# Antibody side chains against a bacterial glyoxalase-family protein

The target is a bacterial glyoxalase/fosfomycin resistance/dioxygenase domain-containing protein.

Target sequence: MKIVTSLSFKGECRAAFDFYAQVLGGKVTAAYPFGEGPPDMPVDPKYKDWLMHAWLEVGDQAIMGADLPPEFAPNIDKPKNGFDVTYHTDDPAEARRVFDALSDGGKVGTPFAETFWSPGYGNLTDKFGIPWMINTTPKQA

Starting antibody Fv, numbered sequentially along each chain: VH: QVQLVQSGAEVKKPGASVKVSCKASGYTFTDSTAHWVRQAPGQGLEWMGRIRVDSDITKYAPRLQDRVTMTRDTSTSTVYMELSSLRSEDTAVYYCASHYKNKYYWGQGTTVTVSS VL: DVVMTQSPLSLPVTLGQPASISCKSSQSHFFLDFFKLFNWFQQRPGQSPRRLIYQVSNRDPGVPDRFSGSGSGTDFTLKISRVEAEDVGVYYCLQSYILFSLFGQGTRLEIK

Modelled complex:
């Protein structure tokens, strides 16, 4: 059994996943446009380059994504909230690098800084509208 | 009137290749996707693959991936299916089917017999 | 390996009586379930196949309303409310995935 986060976009999935692969040191191992899928799929041809499915591998973990045509996702334009994708690392320099890279073109929530429980923590919404938490895990004693 | 006319029956020896044609008329060929489906004697249907005519993008059944090639010629409105390294179990009727505007149109079938 | 299993493989039916054909997939295609890429085909004796049902439950034009489809996930059903003589033939389900499609083995419907 495996649980994988699935992120939805409005035509930006390929750009977002290429960006995450670069920032997180991962690889996009699947990216299937609607125009390459079954022809009887009930999707307007104008979405032929939108991704019906994408798969990003980061180490032994993964994130899925897709572009959702608005007729199948009436809330796709609303801000994404009520969750975060959280990146944990025990290296504060790596955490800051990832925070800064993901926040480029986005909005910083809590600025990246030391807290009473973390050597470095922050949250942000990236330029594709995805909310992230970036956390430095304390080293084990 | 939509019509798919396939090439005639073929008899082949094991190890040879066969190329079946399917000529389309009566619709906008470039807006369609062609499928190839085969049926061995007394057996069910087996999906072989598809080709999107406008983009030339192909997808093949995994168990045939290394032996099947599908092509099209937009100037003659014809799709082709080539199967290489023929075996006796490839003896079948081969159908082309065109998906156009959420309808399927079928060719008459082409019998390919593989025998030594 | 993905397997499509149809049952029954042979279906003798009395004229006017209902018939039911089941297809089960060994694997779900999770987000593609939203697009419902599951079809039913009929092949009458000596003829090319024709599609009856698309997107699980929609009848193609000219298909009588005695044919109906239902199901979700890995389990799908074709029903004929009252079998007629013209319904003799073999029925196939087809599941489409991103990269390939897969037929069931077929159900031979005969009048007993």
């Amino acid at each position: 059994m495996k649980i994988v986060t699935s992120l939805s976009f409005k035509g930006e999935c390929r750009a977002a996943f290429d960006f995450y692969a670069q920032v997180l040191g991962g690889k996009v191992t699947a990216a299937y446009p609607f125009g390459e899928g079954p022809p009887d799929m009930p999707v307007d041809p104008k979405y032929k380059d939108w991704l019906m499915h994408a798969w990003l591998e980061v180490g032994d973990q993964a994130i899925m994504g897709a572009d959702l045509p608005p007729e199948f996702a009436p809330n796709i334009d609303k801000p994404k909230n009520g969750f975060d994708v959280t990146y944990h690392t025990d290296d504060p320099a790596e955490a800051r690098r990832v925070f800064d890279a993901l926040s480029d073109g986005g909005k910083v929530g809590t600025p990246f800084a030391e807290t009473f429980w973390s050597p470095g923590y922050g949250n942000l919404t990236d330029k594709f509208g995805i909310p992230w938490m970036i956390n430095t895990t304390p080293k084990q004693a | 009137q939509v019509q798919l006319v396939q090439s005639g029956a073929e008899v082949k020896k094991p190890g040879a290749s066969v190329k079946v044609s399917c000529k389309a008329s009566g619709y906008t060929f470039t807006d369609s996707t062609a499928h190839w489906v085969r049926q061995a004697p007394g057996q069910g249907l087996e999906w072989m693959g598809r080709i999107r005519v406008d983009s030339d993008i192909t997808k093949y059944a995994p168990r045939l991936q290394d032996r099947v090639t599908m092509t099209r010629d937009t100037s003659t409105s014809t799709v082709y299916m080539e199967l290489s390294s023929l075996r006796s179990e490839d003896t079948a009727v081969y159908y082309c089917a065109s998906h156009y505007k959420n309808k399927y149109y079928w060719g008459q079938g082409t019998t390919v017999t593989v025998s030594s | 390996d993905v397997v499509m299993t149809q049952s029954p493989l042979s279906l003798p039916v009395t004229l006017g009586q209902p018939a039911s054909i089941s297809c089960k997939s060994s694997q779900s295609h999770f987000f593609l379930d939203f697009f419902k890429l599951f079809n039913w085909f009929q092949q009458r004796p000596g003829q090319s196949p024709r599609r009856l049902i698309y997107q699980v439950s929609n009848r193609d034009p000219g298909v009588p309303d005695r044919f109906s489809g239902s199901g979700s996930g890995t389990d799908f059903t074709l029903k004929i409310s009252r079998v007629e003589a013209e319904d003799v033939g073999v029925y196939y389900c087809l599941q489409s995935y991103i990269l390939f499609s897969l037929f069931g083995q077929g159900t031979r419907l005969e009048i007993k």

All complexes here are computer models, so the binding outcomes are predictions rather than measurements.

## Around the target's Gly35 to Pro42

The first candidate combines heavy-chain I57Y with light-chain F30M and is expected to reduce affinity. In CDR-H2, Tyr57 adds a hydrogen bond to target Glu36, but heavy-chain Lys59 loses its salt bridge to that residue. In CDR-L1, Met30 gives up the contact Phe30 makes with target Met64. The starting design remains the best design so far.

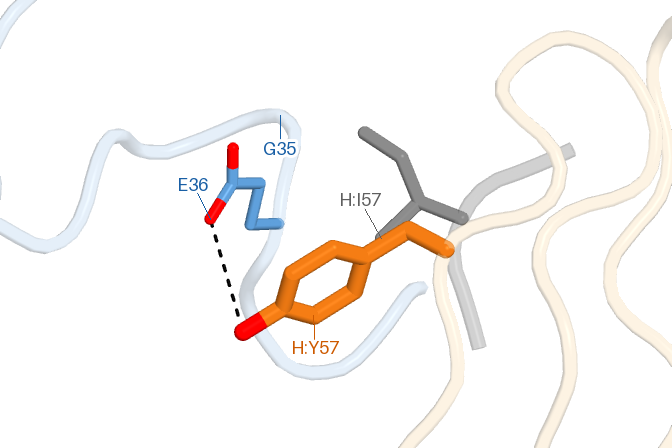
Heavy-chain I57Y beside target Gly35 and Glu36, with the old side chain gray, the new one orange and the target blue. These views use one predicted model apiece and draw its polar contacts as dashes; a bond that most other predictions lack is treated as absent in the text.

Heavy-chain R52F with light-chain F34L is predicted to destabilize the complex. Arg52, in CDR-H2, donates hydrogen bonds to the backbone of target Gly35, Gly37 and Pro38. Phenylalanine cannot do this and only rests against target Glu36. Light-chain Leu34 still touches target Phe72, so the lost bonds are the likelier cost.

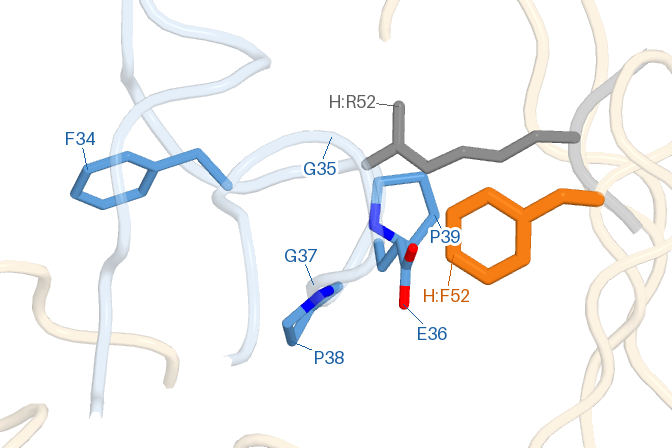
Heavy-chain R52F with target Gly35 to Pro39.

Light-chain F31G and L37S together are expected to hurt severely. In CDR-L1, Phe31 covers target Met52 and His53, while Leu37 lies against target Pro38, Asp40 and Met41. The candidate cannot be placed reliably, so its contacts are unknown, but shrinking both residues plausibly removes too much nonpolar surface.

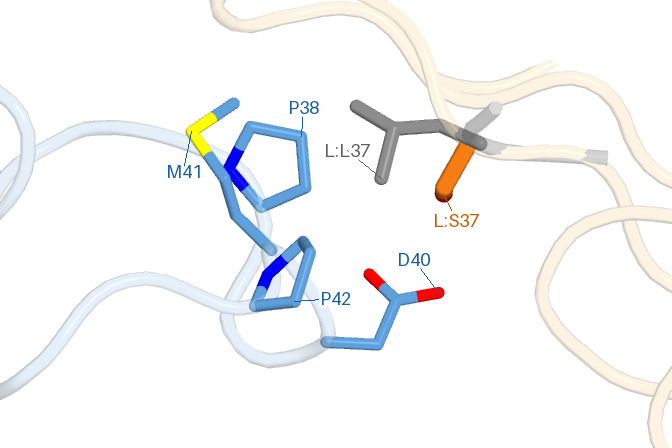
Light-chain L37S, laid onto the earlier design's pose, near target Pro38, Asp40, Met41 and Pro42.

The heavy-chain pair T33D and R52K is computed to be unfavorable. In CDR-H1, Asp33 keeps threonine's contact with target Pro39, but Lys52 only grazes target Gly35 to Gly37. Positive charge alone seems insufficient: lysine lacks the broad guanidinium group that lets arginine reach several carbonyls.

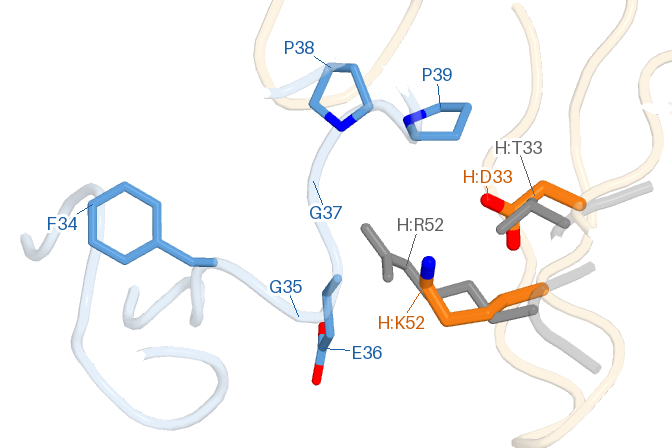
Heavy-chain R52K and T33D with target Gly35 to Pro39.

Combining heavy-chain R52D with light-chain S96Y is expected to lower affinity. In CDR-L3, Tyr96 retains serine's contact with target Pro38 and hydrogen-bonds to target Asp40, which also gains bonds from heavy-chain His99 and light-chain Arg51. Asp52, however, loses steady contact with the target, and the gains apparently fail to compensate.

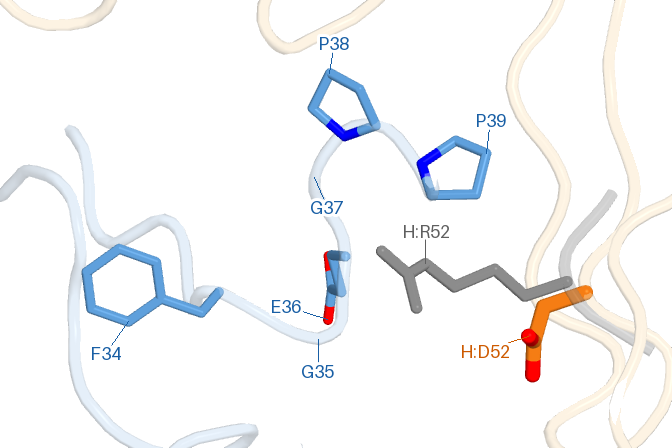
Heavy-chain R52D with target Gly35 to Pro39.

## The target's Tyr32, Met52 and His53 and the nearby backbone

Light-chain I98R with L99W, both in CDR-L3, is predicted to destabilize the complex. Ile98 fits against target Tyr32, Met52 and His53, whereas Arg98 only skims target Tyr32 and Pro38. Trp99 preserves leucine's contact with target Tyr32. A charged side chain probably suits this largely nonpolar patch poorly.

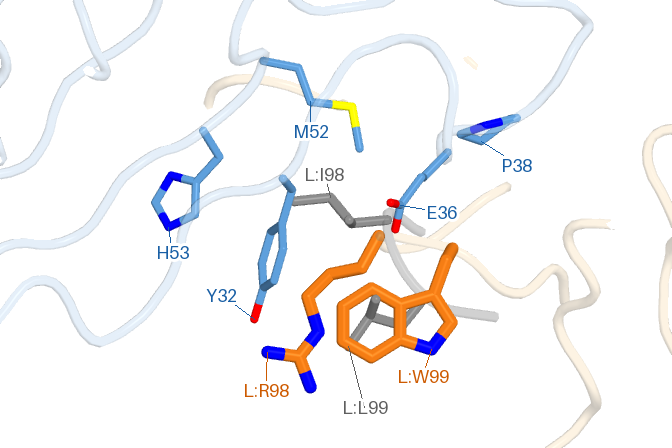
Light-chain I98R and L99W near target Tyr32, Met52 and His53.

A candidate carrying heavy-chain R52F and light-chain L99M is expected to hurt. Phe52 again trades backbone hydrogen bonds for contact with target Glu36, and Met99 slips away from target Tyr32. Either loss could matter.

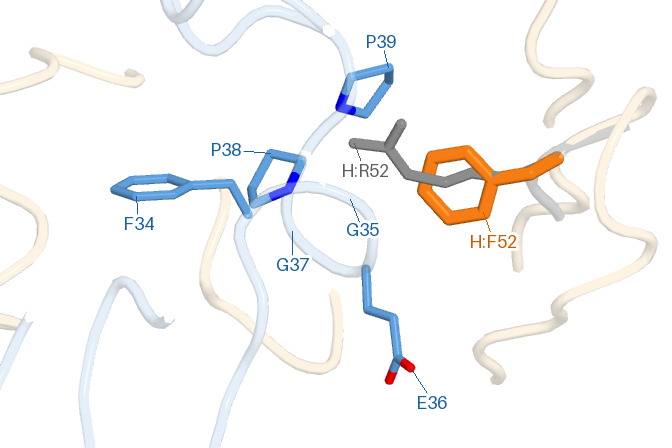
Heavy-chain R52F beside the target segment from Phe34 to Pro39.

Heavy-chain R50K plus light-chain I98Q is computed to be strongly unfavorable. Arg50, in CDR-H2, normally bonds to the backbone of target Glu36 and Gly37, while Ile98 supplies nonpolar contact. The replacements may undermine both, but no dependable model of the complex emerges to confirm it.

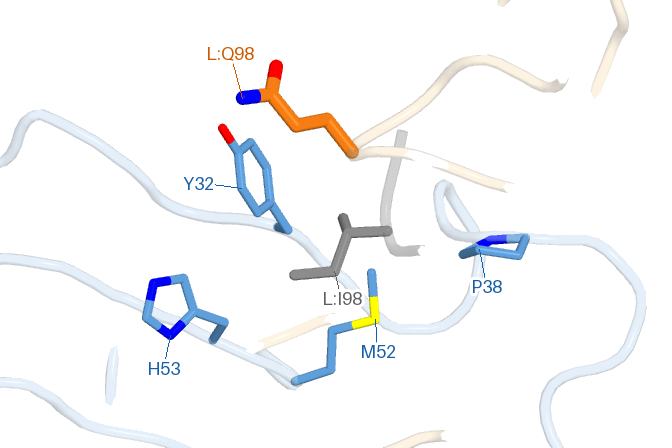
Light-chain I98Q with target Tyr32, Pro38, Met52 and His53.

Pairing heavy-chain R52G with light-chain F31L is expected to reduce affinity. Glycine has no side chain to make arginine's bonds, and Leu31 hardly reaches target Met52 and His53, suggesting that an aromatic ring fills this space better.

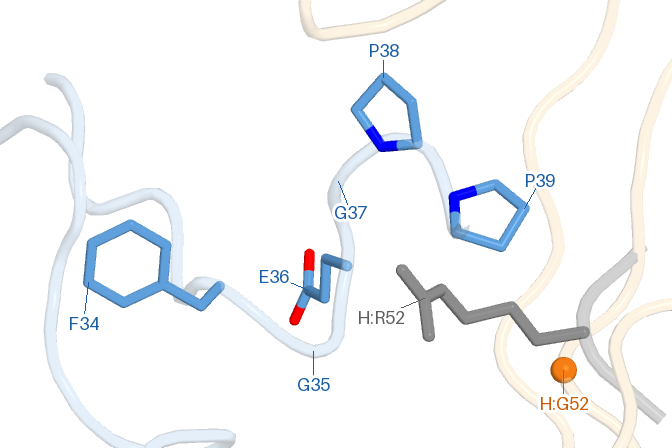
Heavy-chain R52G with target Gly35 to Pro39.

Light-chain F31Y with I98R is predicted to destabilize the complex greatly. Tyr31 keeps phenylalanine's contacts with target Met52 and His53, while Arg98 abandons both and retains only target Tyr32. Heavy-chain Arg52 also loses its bond to target Pro38. These changes do not fully explain so large a penalty.

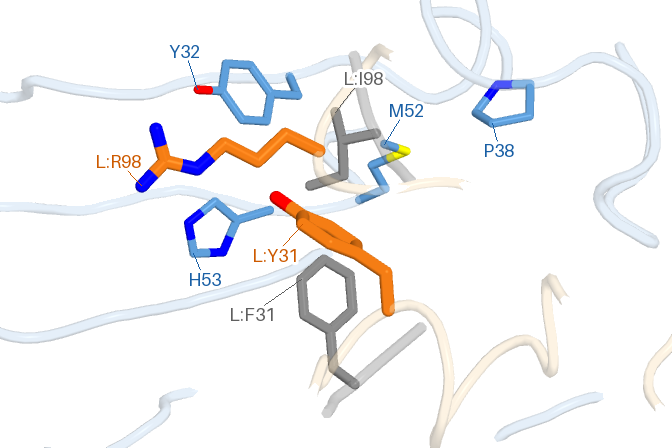
Light-chain I98R and F31Y near target Tyr32, Met52 and His53.

Light-chain F31Y with I98Y is expected to enhance affinity over the starting design. Tyr98 spreads across target Tyr32, Pro33, Glu36, Gly37 and Met52 and hydrogen-bonds to the Pro33 backbone. Tyr31 keeps target Met52, and light-chain Phe30 picks up target His53, though light-chain Leu99 loosens from target Tyr32.

This candidate differs from the previous one only at light-chain position 98, so tyrosine is clearly preferred to arginine there, probably because it combines a broad ring with a well-placed bond. Whether F31Y itself helps is unresolved. Both replacements carry forward in the best design so far.

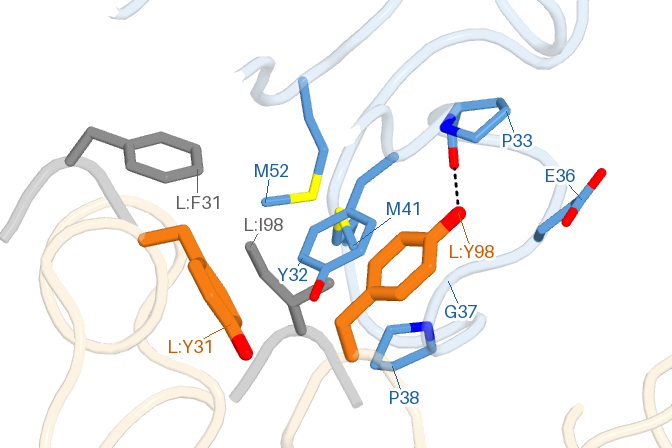
Light-chain I98Y and F31Y among target Tyr32, Pro33, Glu36, Gly37 and Met52.

## The target's Phe34, Phe72 and the Gly35 to Val43 stretch

Adding light-chain F35Y and L99F is computed to be favorable. In CDR-L1, Tyr35 keeps phenylalanine's contacts with target Phe34, Met41 and Val43, gives up Pro42, and reaches Met52 and Phe72. Phe99 restores close contact with target Tyr32, and light-chain Phe34 gains target Leu68. Fuller nonpolar packing may explain the benefit, though neither replacement can claim it alone. This becomes the best design so far.

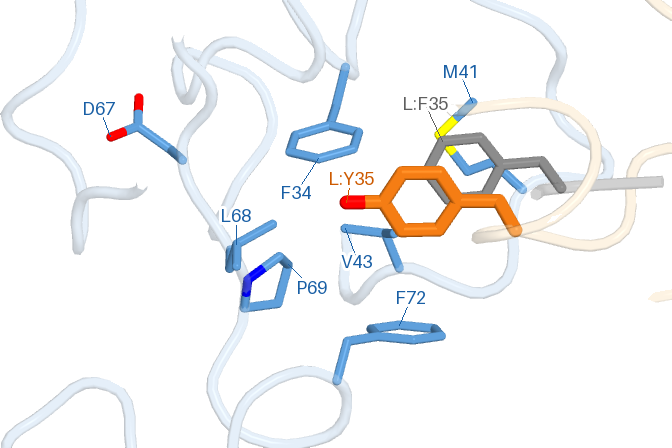
Light-chain F35Y with target Phe34, Met41, Val43 and Phe72.

Against that design, heavy-chain T33Y with R52Y is expected to hurt. Tyr33 still meets target Pro39, but Tyr52 forms no lasting contact in place of arginine's backbone bonds.

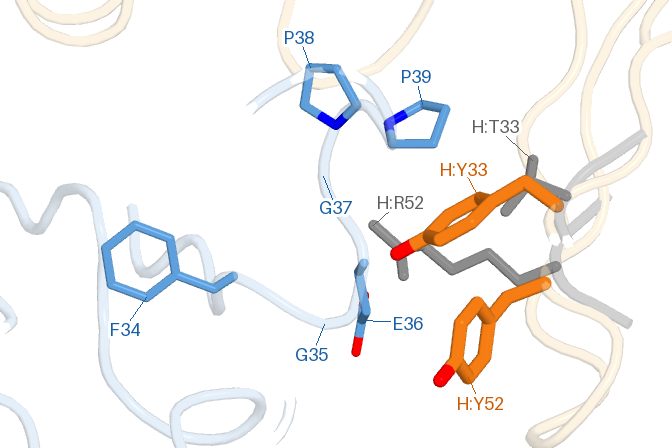
Heavy-chain R52Y and T33Y with target Gly35 to Pro39.

Heavy-chain T33Y with light-chain N58K is predicted to leave affinity about unchanged. Tyr33 keeps target Pro39 and bonds to the target's Gly35 backbone, perhaps offsetting heavy-chain Arg52's lost bonds to target Gly37 and Pro38. Light-chain position 58, in CDR-L2, makes no steady target contact either way. Tyr33 thus appears tolerated, pointing to R52Y as the previous candidate's problem. Neither replacement is kept.

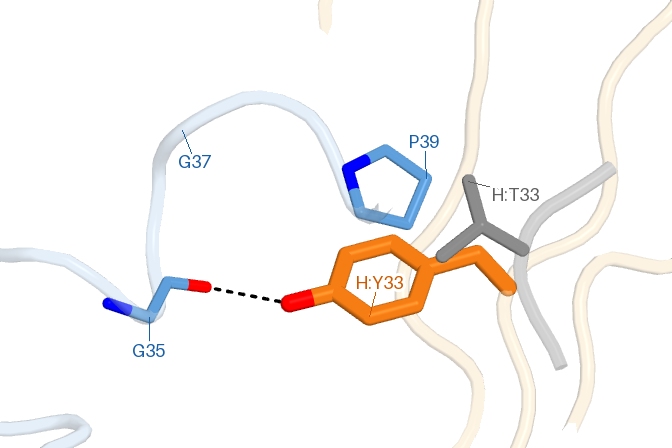
Heavy-chain T33Y beside target Gly35, Gly37 and Pro39.

Heavy-chain R52L with light-chain F99M is computed to be unfavorable. Leu52 cannot hydrogen-bond through its side chain and only brushes target Gly35 and Glu36. Met99 again fails to hold target Tyr32, which Phe99 does.

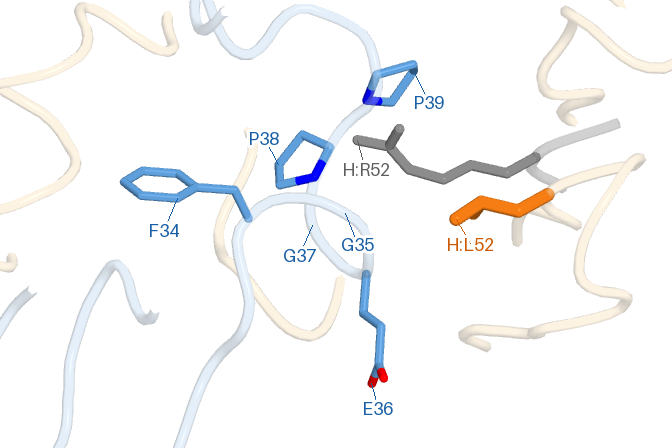
Heavy-chain R52L with target Gly35 to Pro39.

Light-chain F34R with Y35F is expected to make little difference. Arg34 keeps target Phe72 but loses Leu68, while Phe35 exchanges target Met52 for Pro42. Light-chain Tyr31 gains target Tyr32 and His53, possibly balancing the losses. The tyrosine hydroxyl at light-chain position 35 seems dispensable, and the best design so far stands.

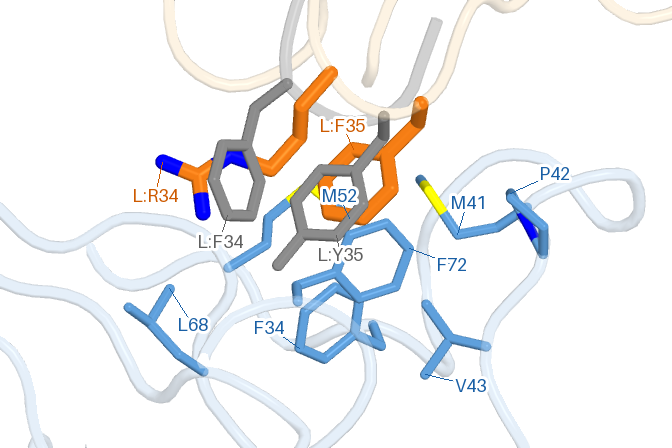
Light-chain Y35F and F34R near target Phe34, Met41, Pro42, Met52, Leu68 and Phe72.

## The whole interface

The overall best design carries light-chain F31Y, F35Y, I98Y and L99F with the heavy chain unchanged. It is expected to bind more tightly than the starting design, and its interface is modeled with confidence.

Final sequence: VH: QVQLVQSGAEVKKPGASVKVSCKASGYTFTDSTAHWVRQAPGQGLEWMGRIRVDSDITKYAPRLQDRVTMTRDTSTSTVYMELSSLRSEDTAVYYCASHYKNKYYWGQGTTVTVSS VL: DVVMTQSPLSLPVTLGQPASISCKSSQSHFYLDFYKLFNWFQQRPGQSPRRLIYQVSNRDPGVPDRFSGSGSGTDFTLKISRVEAEDVGVYYCLQSYYFFSLFGQGTRLEIK

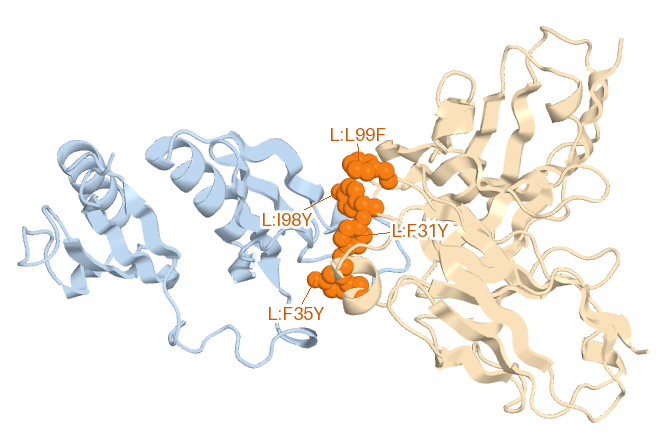
The final complex, with the target pale blue, the binder pale orange and side chains that differ from the start as orange spheres.

The predictions favor arginine at heavy-chain positions 50 and 52, donating hydrogen bonds to the target backbone from Gly35 to Pro38. Every candidate that replaces either is predicted to fare worse, although each also carries a second replacement.

On the light chain, they favor aromatic rings: Tyr98 over target Tyr32, Pro33 and Met52, Phe99 against target Tyr32, and tyrosine or phenylalanine at positions 31 and 35 against target Met52 and the Phe34, Met41 and Val43 cluster, respectively. Heavy-chain position 33 and light-chain position 34 look more permissive.

The models argue against arginine or glutamine at light-chain position 98, methionine at 30 or 99, and shrinking 31 and 37 together. They also suggest that new bonds to target Glu36 or Asp40 are a poor trade for the existing backbone bonds and nonpolar contacts.